# Editing a minibinder against a NIPSNAP domain-containing protein

Our target is a NIPSNAP domain-containing protein: MIRALTLGLLLAATAASGFAAEPKNDQDKTKTEKDAKEECDCCDTGAIKVFELRTYYTNEGKLNALNARFRDHTNRLFKKHGITIVGFWTPQDKEKGKEDTLVYLISFPSREAAAASWKAFQADPEWHKARDESEKAGKIIKKVESIYLDPTDYSPIK

We start from this minibinder: DEEEEEGEEGRAIDDDEEIAMIAEMPQEMQDEYFDMMDRVDEPAGRRMIFLMFKRMLRRYLAAANN

Backbone model:
Amino acid sequence: MIRALTLGLLLAATAASGFAAEPKNDQDKTKTEKDAKEECDCCDTGAIKVFELRTYYTNEGKLNALNARFRDHTNRLFKKHGITIVGFWTPQDKEKGKEDTLVYLISFPSREAAAASWKAFQADPEWHKARDESEKAGKIIKKVESIYLDPTDYSPIK
Amino acid sequence: DEEEEEGEEGRAIDDDEEIAMIAEMPQEMQDEYFDMMDRVDEPAGRRMIFLMFKRMLRRYLAAANN
Repeated sequence: MIRALTLGLLLAATAASGFAAEPKNDQDKTKTEKDAKEECDCCDTGAIKVFELRTYYTNEGKLNALNARFRDHTNRLFKKHGITIVGFWTPQDKEKGKEDTLVYLISFPSREAAAASWKAFQADPEWHKARDESEKAGKIIKKVESIYLDPTDYSPIK
Repeated sequence: DEEEEEGEEGRAIDDDEEIAMIAEMPQEMQDEYFDMMDRVDEPAGRRMIFLMFKRMLRRYLAAANN
């Protein structure tokens, strides 16, 4: 199960290193068996999450503004409204949108929960304020693509 | 006076119905729906947008399924 190892090593630790660097030490010397049992992620509760892969294509020169809005506002608002964040990525290659594309993966307990979360997020005055402020110089997003996904039974993330 | 439904244009949008509609939308339609709803504060206008997208979605699903 090399994927579980890779996931734990690559993303969670490095992505949070700038912020979570402080609390990672001595207390983590677990005195309990919980750590061994938490590795059994295949023991789901019988509920299957749905995932949504979203791709944002920005207008020219707006990717930094998009990233700033996510960093400063949107990520918090996603969590506030039950939108679980899996990760954010940008393409590596220019012909794949390195300079104007943001790809991110989120999850929800169900498609109905996703609809409810999106409705609540879109109605939030904090979101309206953040979007309006960020768009005073023009729209940031040119196009959005989205696909809903079910995890496979071998996926380490479910 | 009790609040009565004023035909379809005056009635408040049922949250459960709206959520069910959104859950079936393709991403482009959902984004357009939210963008239009954000621009209109009046209940009658918001209900008109909801009904318009509900009709659009029904036609989209019918075409996709045959």

Every structure and binding effect here is predicted by computation, and none is measured in a laboratory.

## 1. D38T

We first modify the binder through D38T, and its predicted affinity falls. In binder helix 3, D38 makes a hydrogen bond to target H128 and a salt bridge with target R131. With threonine, the binder cannot be placed reliably, probably because the negative charge is gone. The starting design remains the current lead.

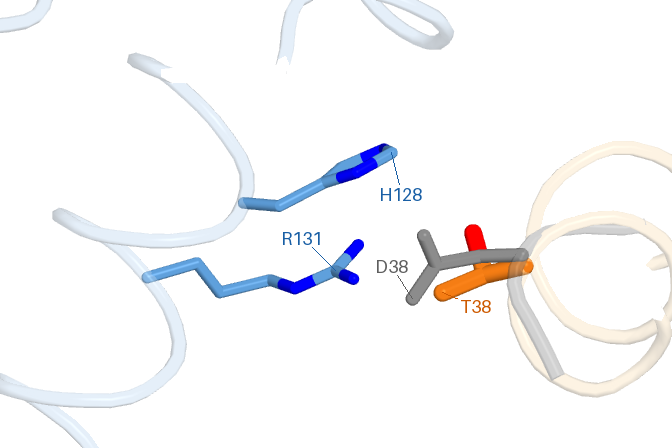
D38T on the earlier pose, with the old side chain gray, the new one orange, and target H128 and R131 blue. These views use one predicted model apiece and draw its polar contacts as dashes; the description keeps to bonds found in a majority of the models.

## 2. Q27V

We compute Q27V against the current lead, and the outcome is strongly positive for binding. The helix 3 glutamine rests against target S146, while valine covers target V144, E145 and S146. Binder I19 also gains contact with target E112, though binder D31 loses its salt bridge to target R54. A compact, nonpolar side chain seems to suit this stretch of strand. We carry Q27V forward.

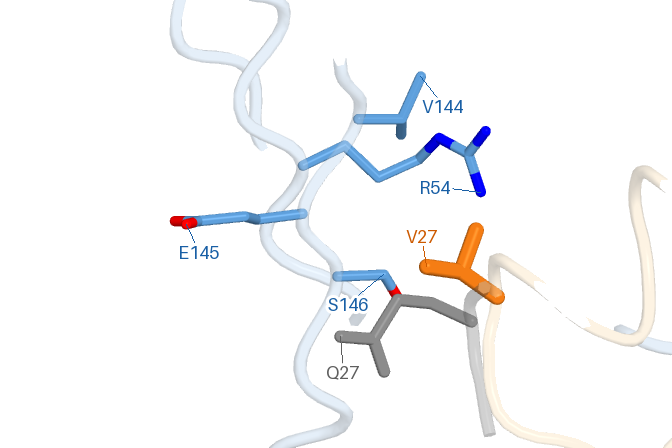
Q27V beside target R54, V144, E145 and S146.

## 3. E18I

Given E18I, we expect the variant to fall short of the current lead in binding. In binder helix 2, E18 both lies against target K119 and pairs with its charge. Isoleucine keeps only the packing, and the pose shifts, which suggests that the salt bridge matters.

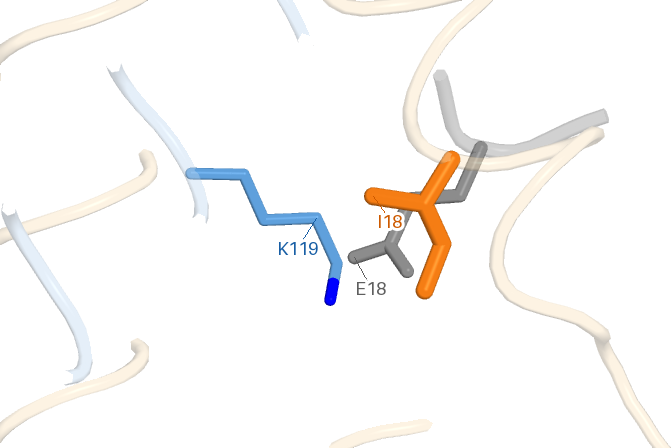
E18I near target K119, with the old binder laid onto the new pose.

## 4. F34I

In our computations, F34I is predicted to weaken binding greatly. From binder helix 3, F34 nestles against target W118, K119 and Q122. The isoleucine variant has no dependable pose. Both residues are hydrophobic, so this patch probably needs the size and flat shape of the ring.

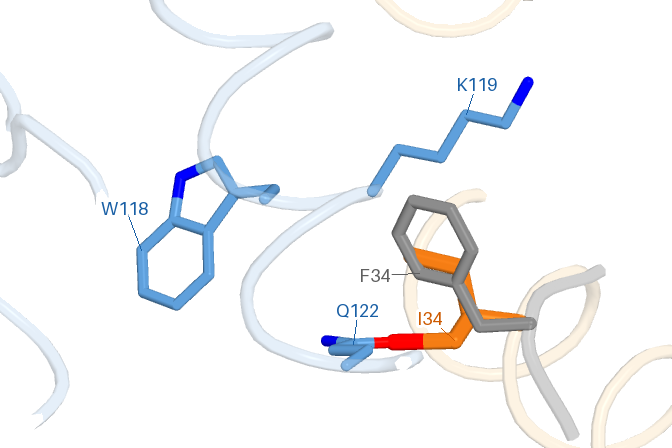
F34I beside target W118, K119 and Q122.

## 5. D15T, A23K, Q30H, F34E

The predicted verdict on D15T, A23K, Q30H and F34E is sharply reduced binding. In the current lead, D15 pairs with target K119, A23 makes a backbone hydrogen bond to target R111, and Q30 grazes target W118. No convincing complex emerges after the edits. Trading the binder's F34 ring for a charge is a plausible cause, but we cannot separate the four.

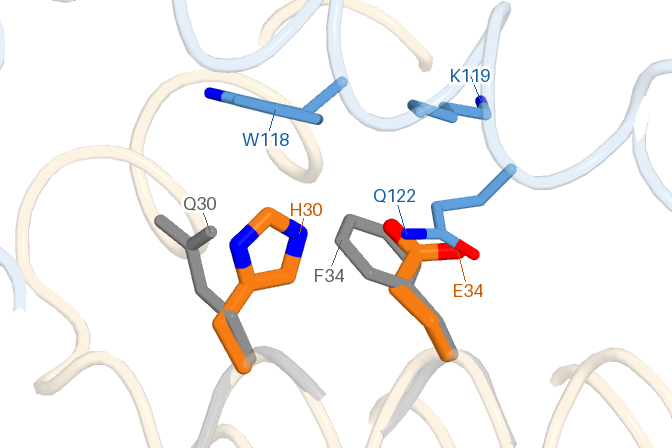
F34E and Q30H on the earlier pose, near target W118, K119 and Q122.

## 6. A12E, D15E, V27Q, D38P

For the A12E, D15E, V27Q and D38P variant, the modelled interface binds far worse, and its arrangement is uncertain. Binder A12 sits in a loop with no lasting target contact, but D15, V27 and D38 all engage the target. We undo the helpful valine and put proline, a helix breaker, into helix 3. Either could contribute.

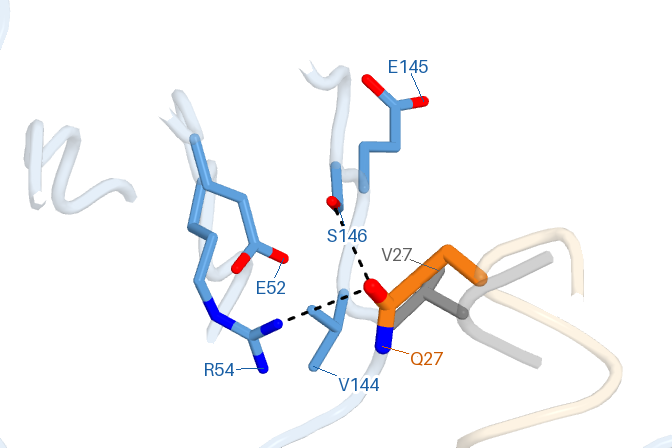
V27Q among target E52, R54, V144, E145 and S146.

## 7. A64L

We modify the binder through A64L, and its predicted affinity rises. This position in helix 4 has no steady hold on the target before or after, so the contacts don't explain the gain. A64L joins Q27V in the current lead.

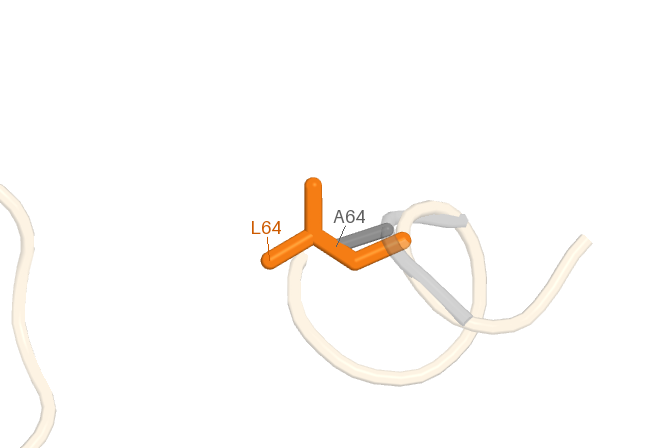
A64L, with the old binder laid onto the new pose and no target residue close enough to draw.

## 8. D15Y, V27D, E28I, D31V

We compute D15Y, V27D, E28I and D31V against the current lead, and the outcome is strongly negative for binding. Binder E28 and D31 only brush target V144. The other edits remove a charge partner for target K119 and bring an acid toward target E145, where repulsion is plausible. With no trustworthy pose, we cannot single out a cause.

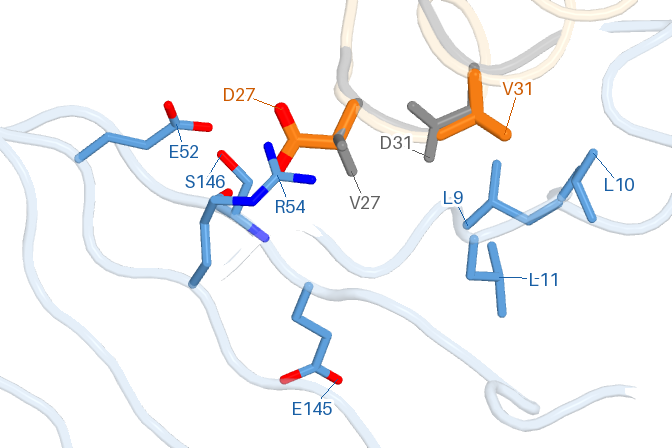
V27D and D31V on the earlier pose, with target residues including E52, R54, E145 and S146.

## 9. I19M, A23L, F34L, R59Y

Given I19M, A23L, F34L and R59Y, we expect binding to fall far short of the current lead. Binder I19 sits against target E112, A115 and A116, and binder A23 against target R111, while R59 in helix 4 has no stable partner. The variant finds no clear placement. Reshaping helix 2's contacts while removing the binder's F34 ring may spoil the fit, although those replacements are all nonpolar.

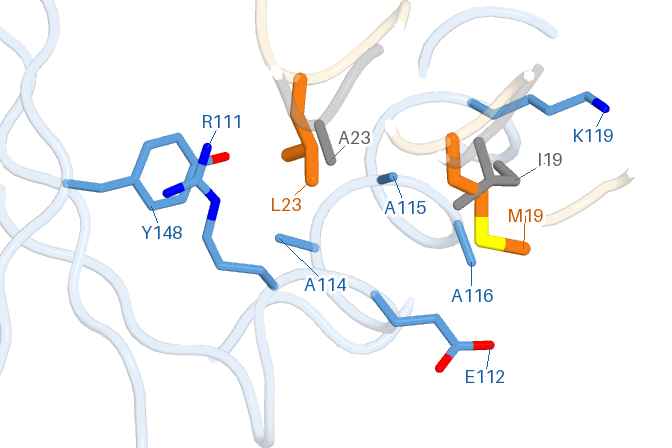
A23L and I19M, with target residues including R111, E112, A115 and A116.

## 10. A23F

In our computations, A23F is predicted to weaken binding severely. Phenylalanine touches target R111 and E112, but alanine's backbone hydrogen bond to R111 disappears. The binder moves, and its I19 loses target E112. The likely lesson is that bulk here keeps the backbone from approaching closely.

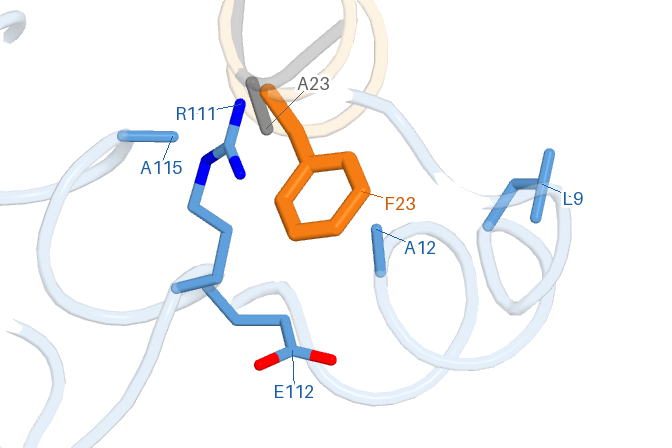
A23F near target R111, E112 and A115, with the old binder laid onto the new pose.

## 11. V27W

The predicted verdict on V27W is greatly reduced binding. In the current lead, V27 meets target E145 and S146. Tryptophan reaches target V144 as well, yet the binder changes position. Presumably the large ring fits only by displacing the rest of the interface.

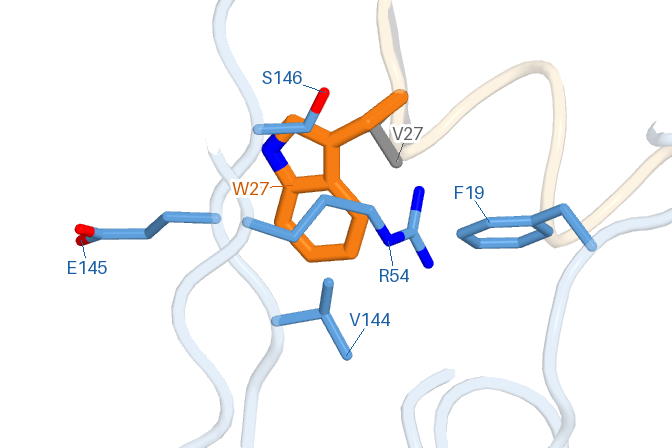
V27W among target F19, R54, V144, E145 and S146.

## 12. D38E

For the D38E variant, the modelled interface binds better. Glutamate keeps the salt bridge with target R131 and leans on target H128, where aspartate makes a hydrogen bond. The pose adjusts, and binder A23 loses its packing against target R111. Unlike threonine, glutamate preserves the charge, and its extra carbon may give a more comfortable reach. We carry D38E forward.

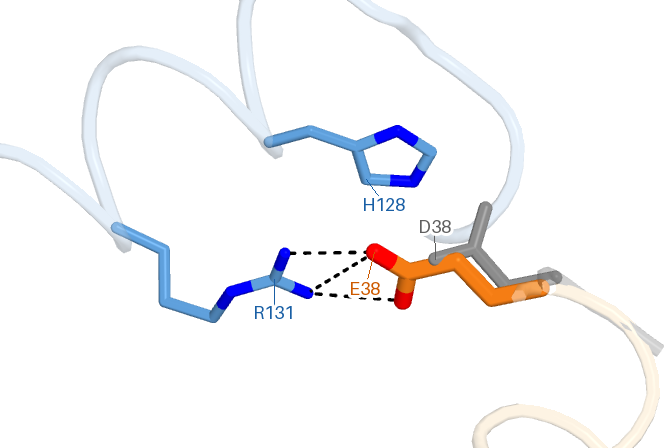
D38E beside target H128 and R131.

## 13. D15E, I19F, V27E, F34Y

We modify the binder through D15E, I19F, V27E and F34Y, and its predicted affinity falls steeply. All four positions contact the target in the current lead, and the variant cannot be positioned with confidence. A ring may crowd target A115 and A116, or the new acid at binder position 27 may repel target E145, but neither effect is isolated.

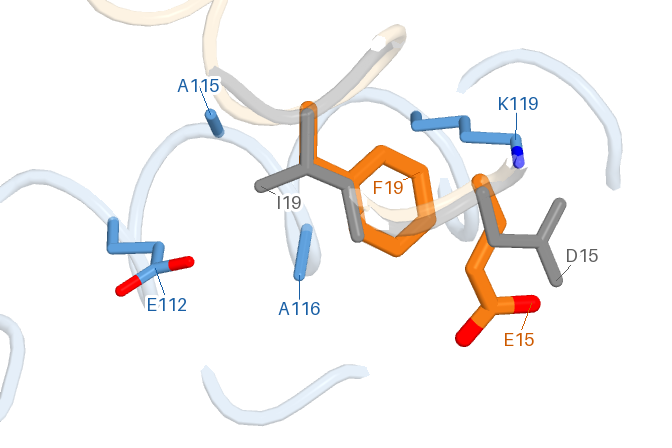
I19F and D15E on the earlier pose, near target E112, A115, A116 and K119.

## 14. D31E

We compute D31E against the current lead, and the outcome is essentially flat for binding. In binder helix 3, aspartate just skims target V144, and the longer glutamate settles against it. That added contact apparently contributes little, so we keep D31.

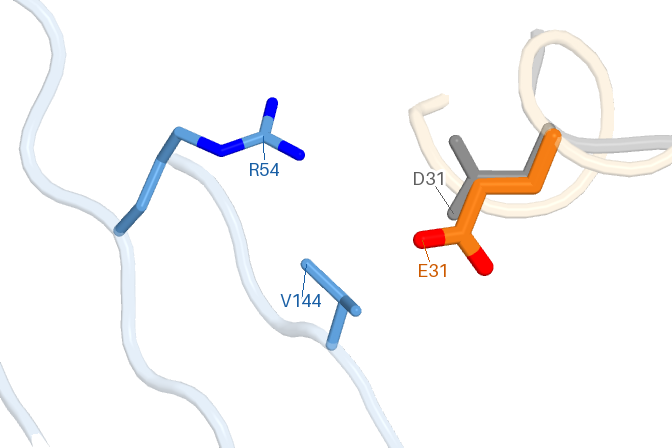
D31E beside target R54 and V144.

## 15. D15H, E18I, E28A, E38A

Given D15H, E18I, E28A and E38A, we expect much weaker binding than in the current lead. Four binder acids vanish, including the partners of target K119 and R131, and no reliable pose remains. Lost charge pairing is a reasonable explanation, consistent with E18I and D38T on their own.

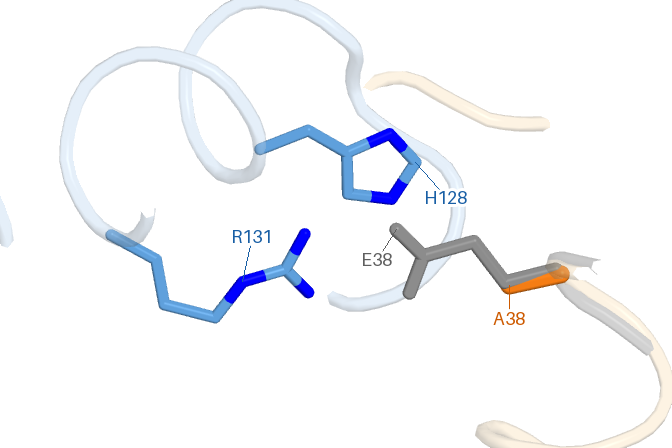
E38A on the earlier pose, near target H128 and R131.

## 16. E18D, I19L, A23G, D31E

In our computations, E18D, I19L, A23G and D31E together are predicted to weaken binding greatly. In the altered pose, binder D18 keeps the salt bridge to target K119 but loses the packing. Binder L19 trades target E112 for K119, binder G23 retains the hydrogen bond to target R111, and binder E31 pairs with target R54. These contacts don't account for so large a loss, though glycine may loosen helix 2.

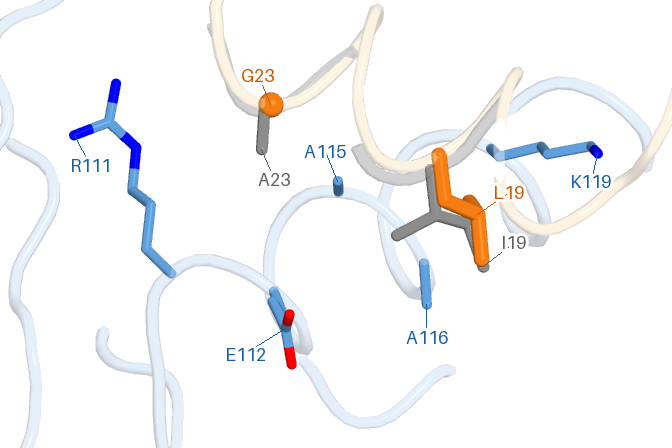
I19L and A23G beside target R111, E112, A115, A116 and K119.

## 17. R11K, A12P, D16K, M48R

The predicted verdict on R11K, A12P, D16K and M48R is improved binding. Binder positions 11 and 12 lie in a loop, 16 in helix 2 and 48 in helix 4. None holds a steady target contact before or after, so the gain is unexplained and belongs to the group. All four enter the current lead.

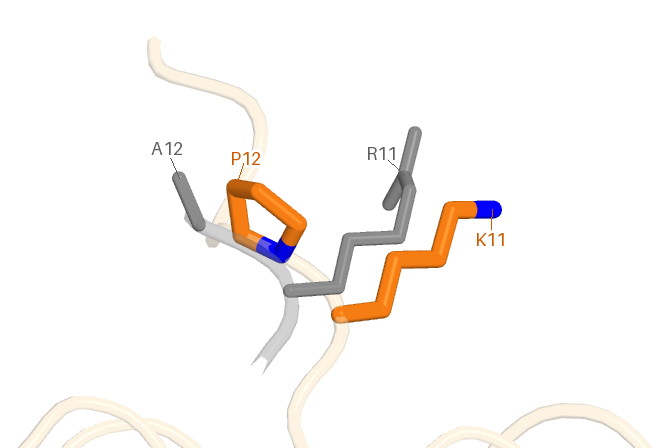
R11K and A12P, with no target residue near enough to draw.

## 18. I19K, I22R, A23V, E28S

For the I19K, I22R, A23V and E28S variant, the modelled interface binds far worse, with no well-defined pose. In the current lead, I19 and I22 cover target A116 and A115, and I22 also meets target K119. Positive charges probably suit this alanine patch beside a lysine poorly, although the other two edits may share the blame.

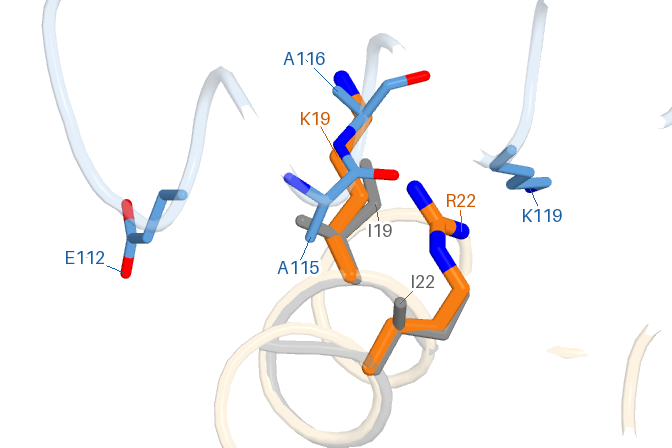
I19K and I22R on the earlier pose, near target E112, A115, A116 and K119.

## 19. E18W

We modify the binder through E18W, and its predicted affinity drops sharply. Glutamate offers target K119 both packing and a salt bridge, whereas tryptophan leaves the binder's placement in doubt. As with isoleucine, the missing charge probably hurts, and the extra bulk may add to the cost. We keep E18.

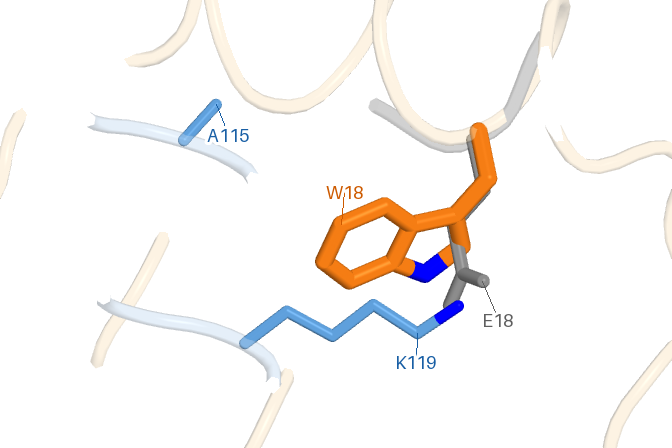
E18W on the earlier pose, near target A115 and K119.

## What this target wants

The best design carries R11K, A12P, D16K, Q27V, D38E, M48R and A64L. Its interface is confidently modelled, and it is predicted to bind far better than the start.

Here is its sequence: DEEEEEGEEGKPIDDKEEIAMIAEMPVEMQDEYFDMMERVDEPAGRRRIFLMFKRMLRRYLAALNN

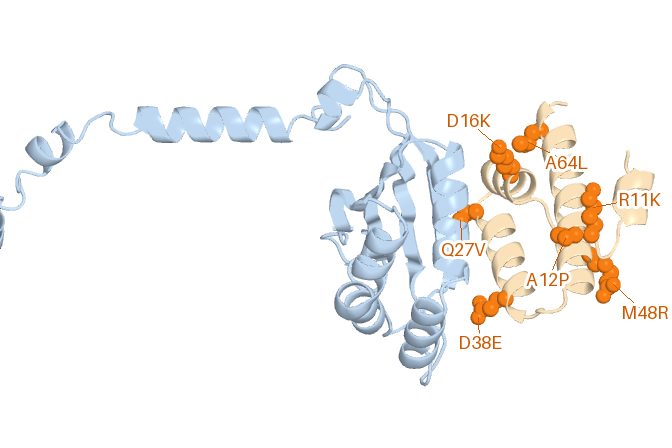
The whole final complex, with the target pale blue, the binder pale orange, and side chains that differ from the start as orange spheres.

The predictions favor an interface built on binder helices 2 and 3, with closely fitted nonpolar side chains. Binder F34 lays its ring against target W118, K119 and Q122. Binder I19 and I22 cover target A116 and A115, though we see them edited only in groups. A compact valine at binder position 27 suits target V144 and S146, and a small alanine at 23 appears to let the backbone reach target R111.

They also favor acids facing the target's positive charges: binder D15 and E18 at target K119, and binder E38 at target R131. Single edits support the two glutamates, while D15 is never tested alone.

Edits away from the interface can improve predicted binding, for reasons the contacts don't reveal. Within it, the predictions advise against removing those acids, placing large rings at binder positions 18, 23 or 27, or giving up the phenylalanine at 34.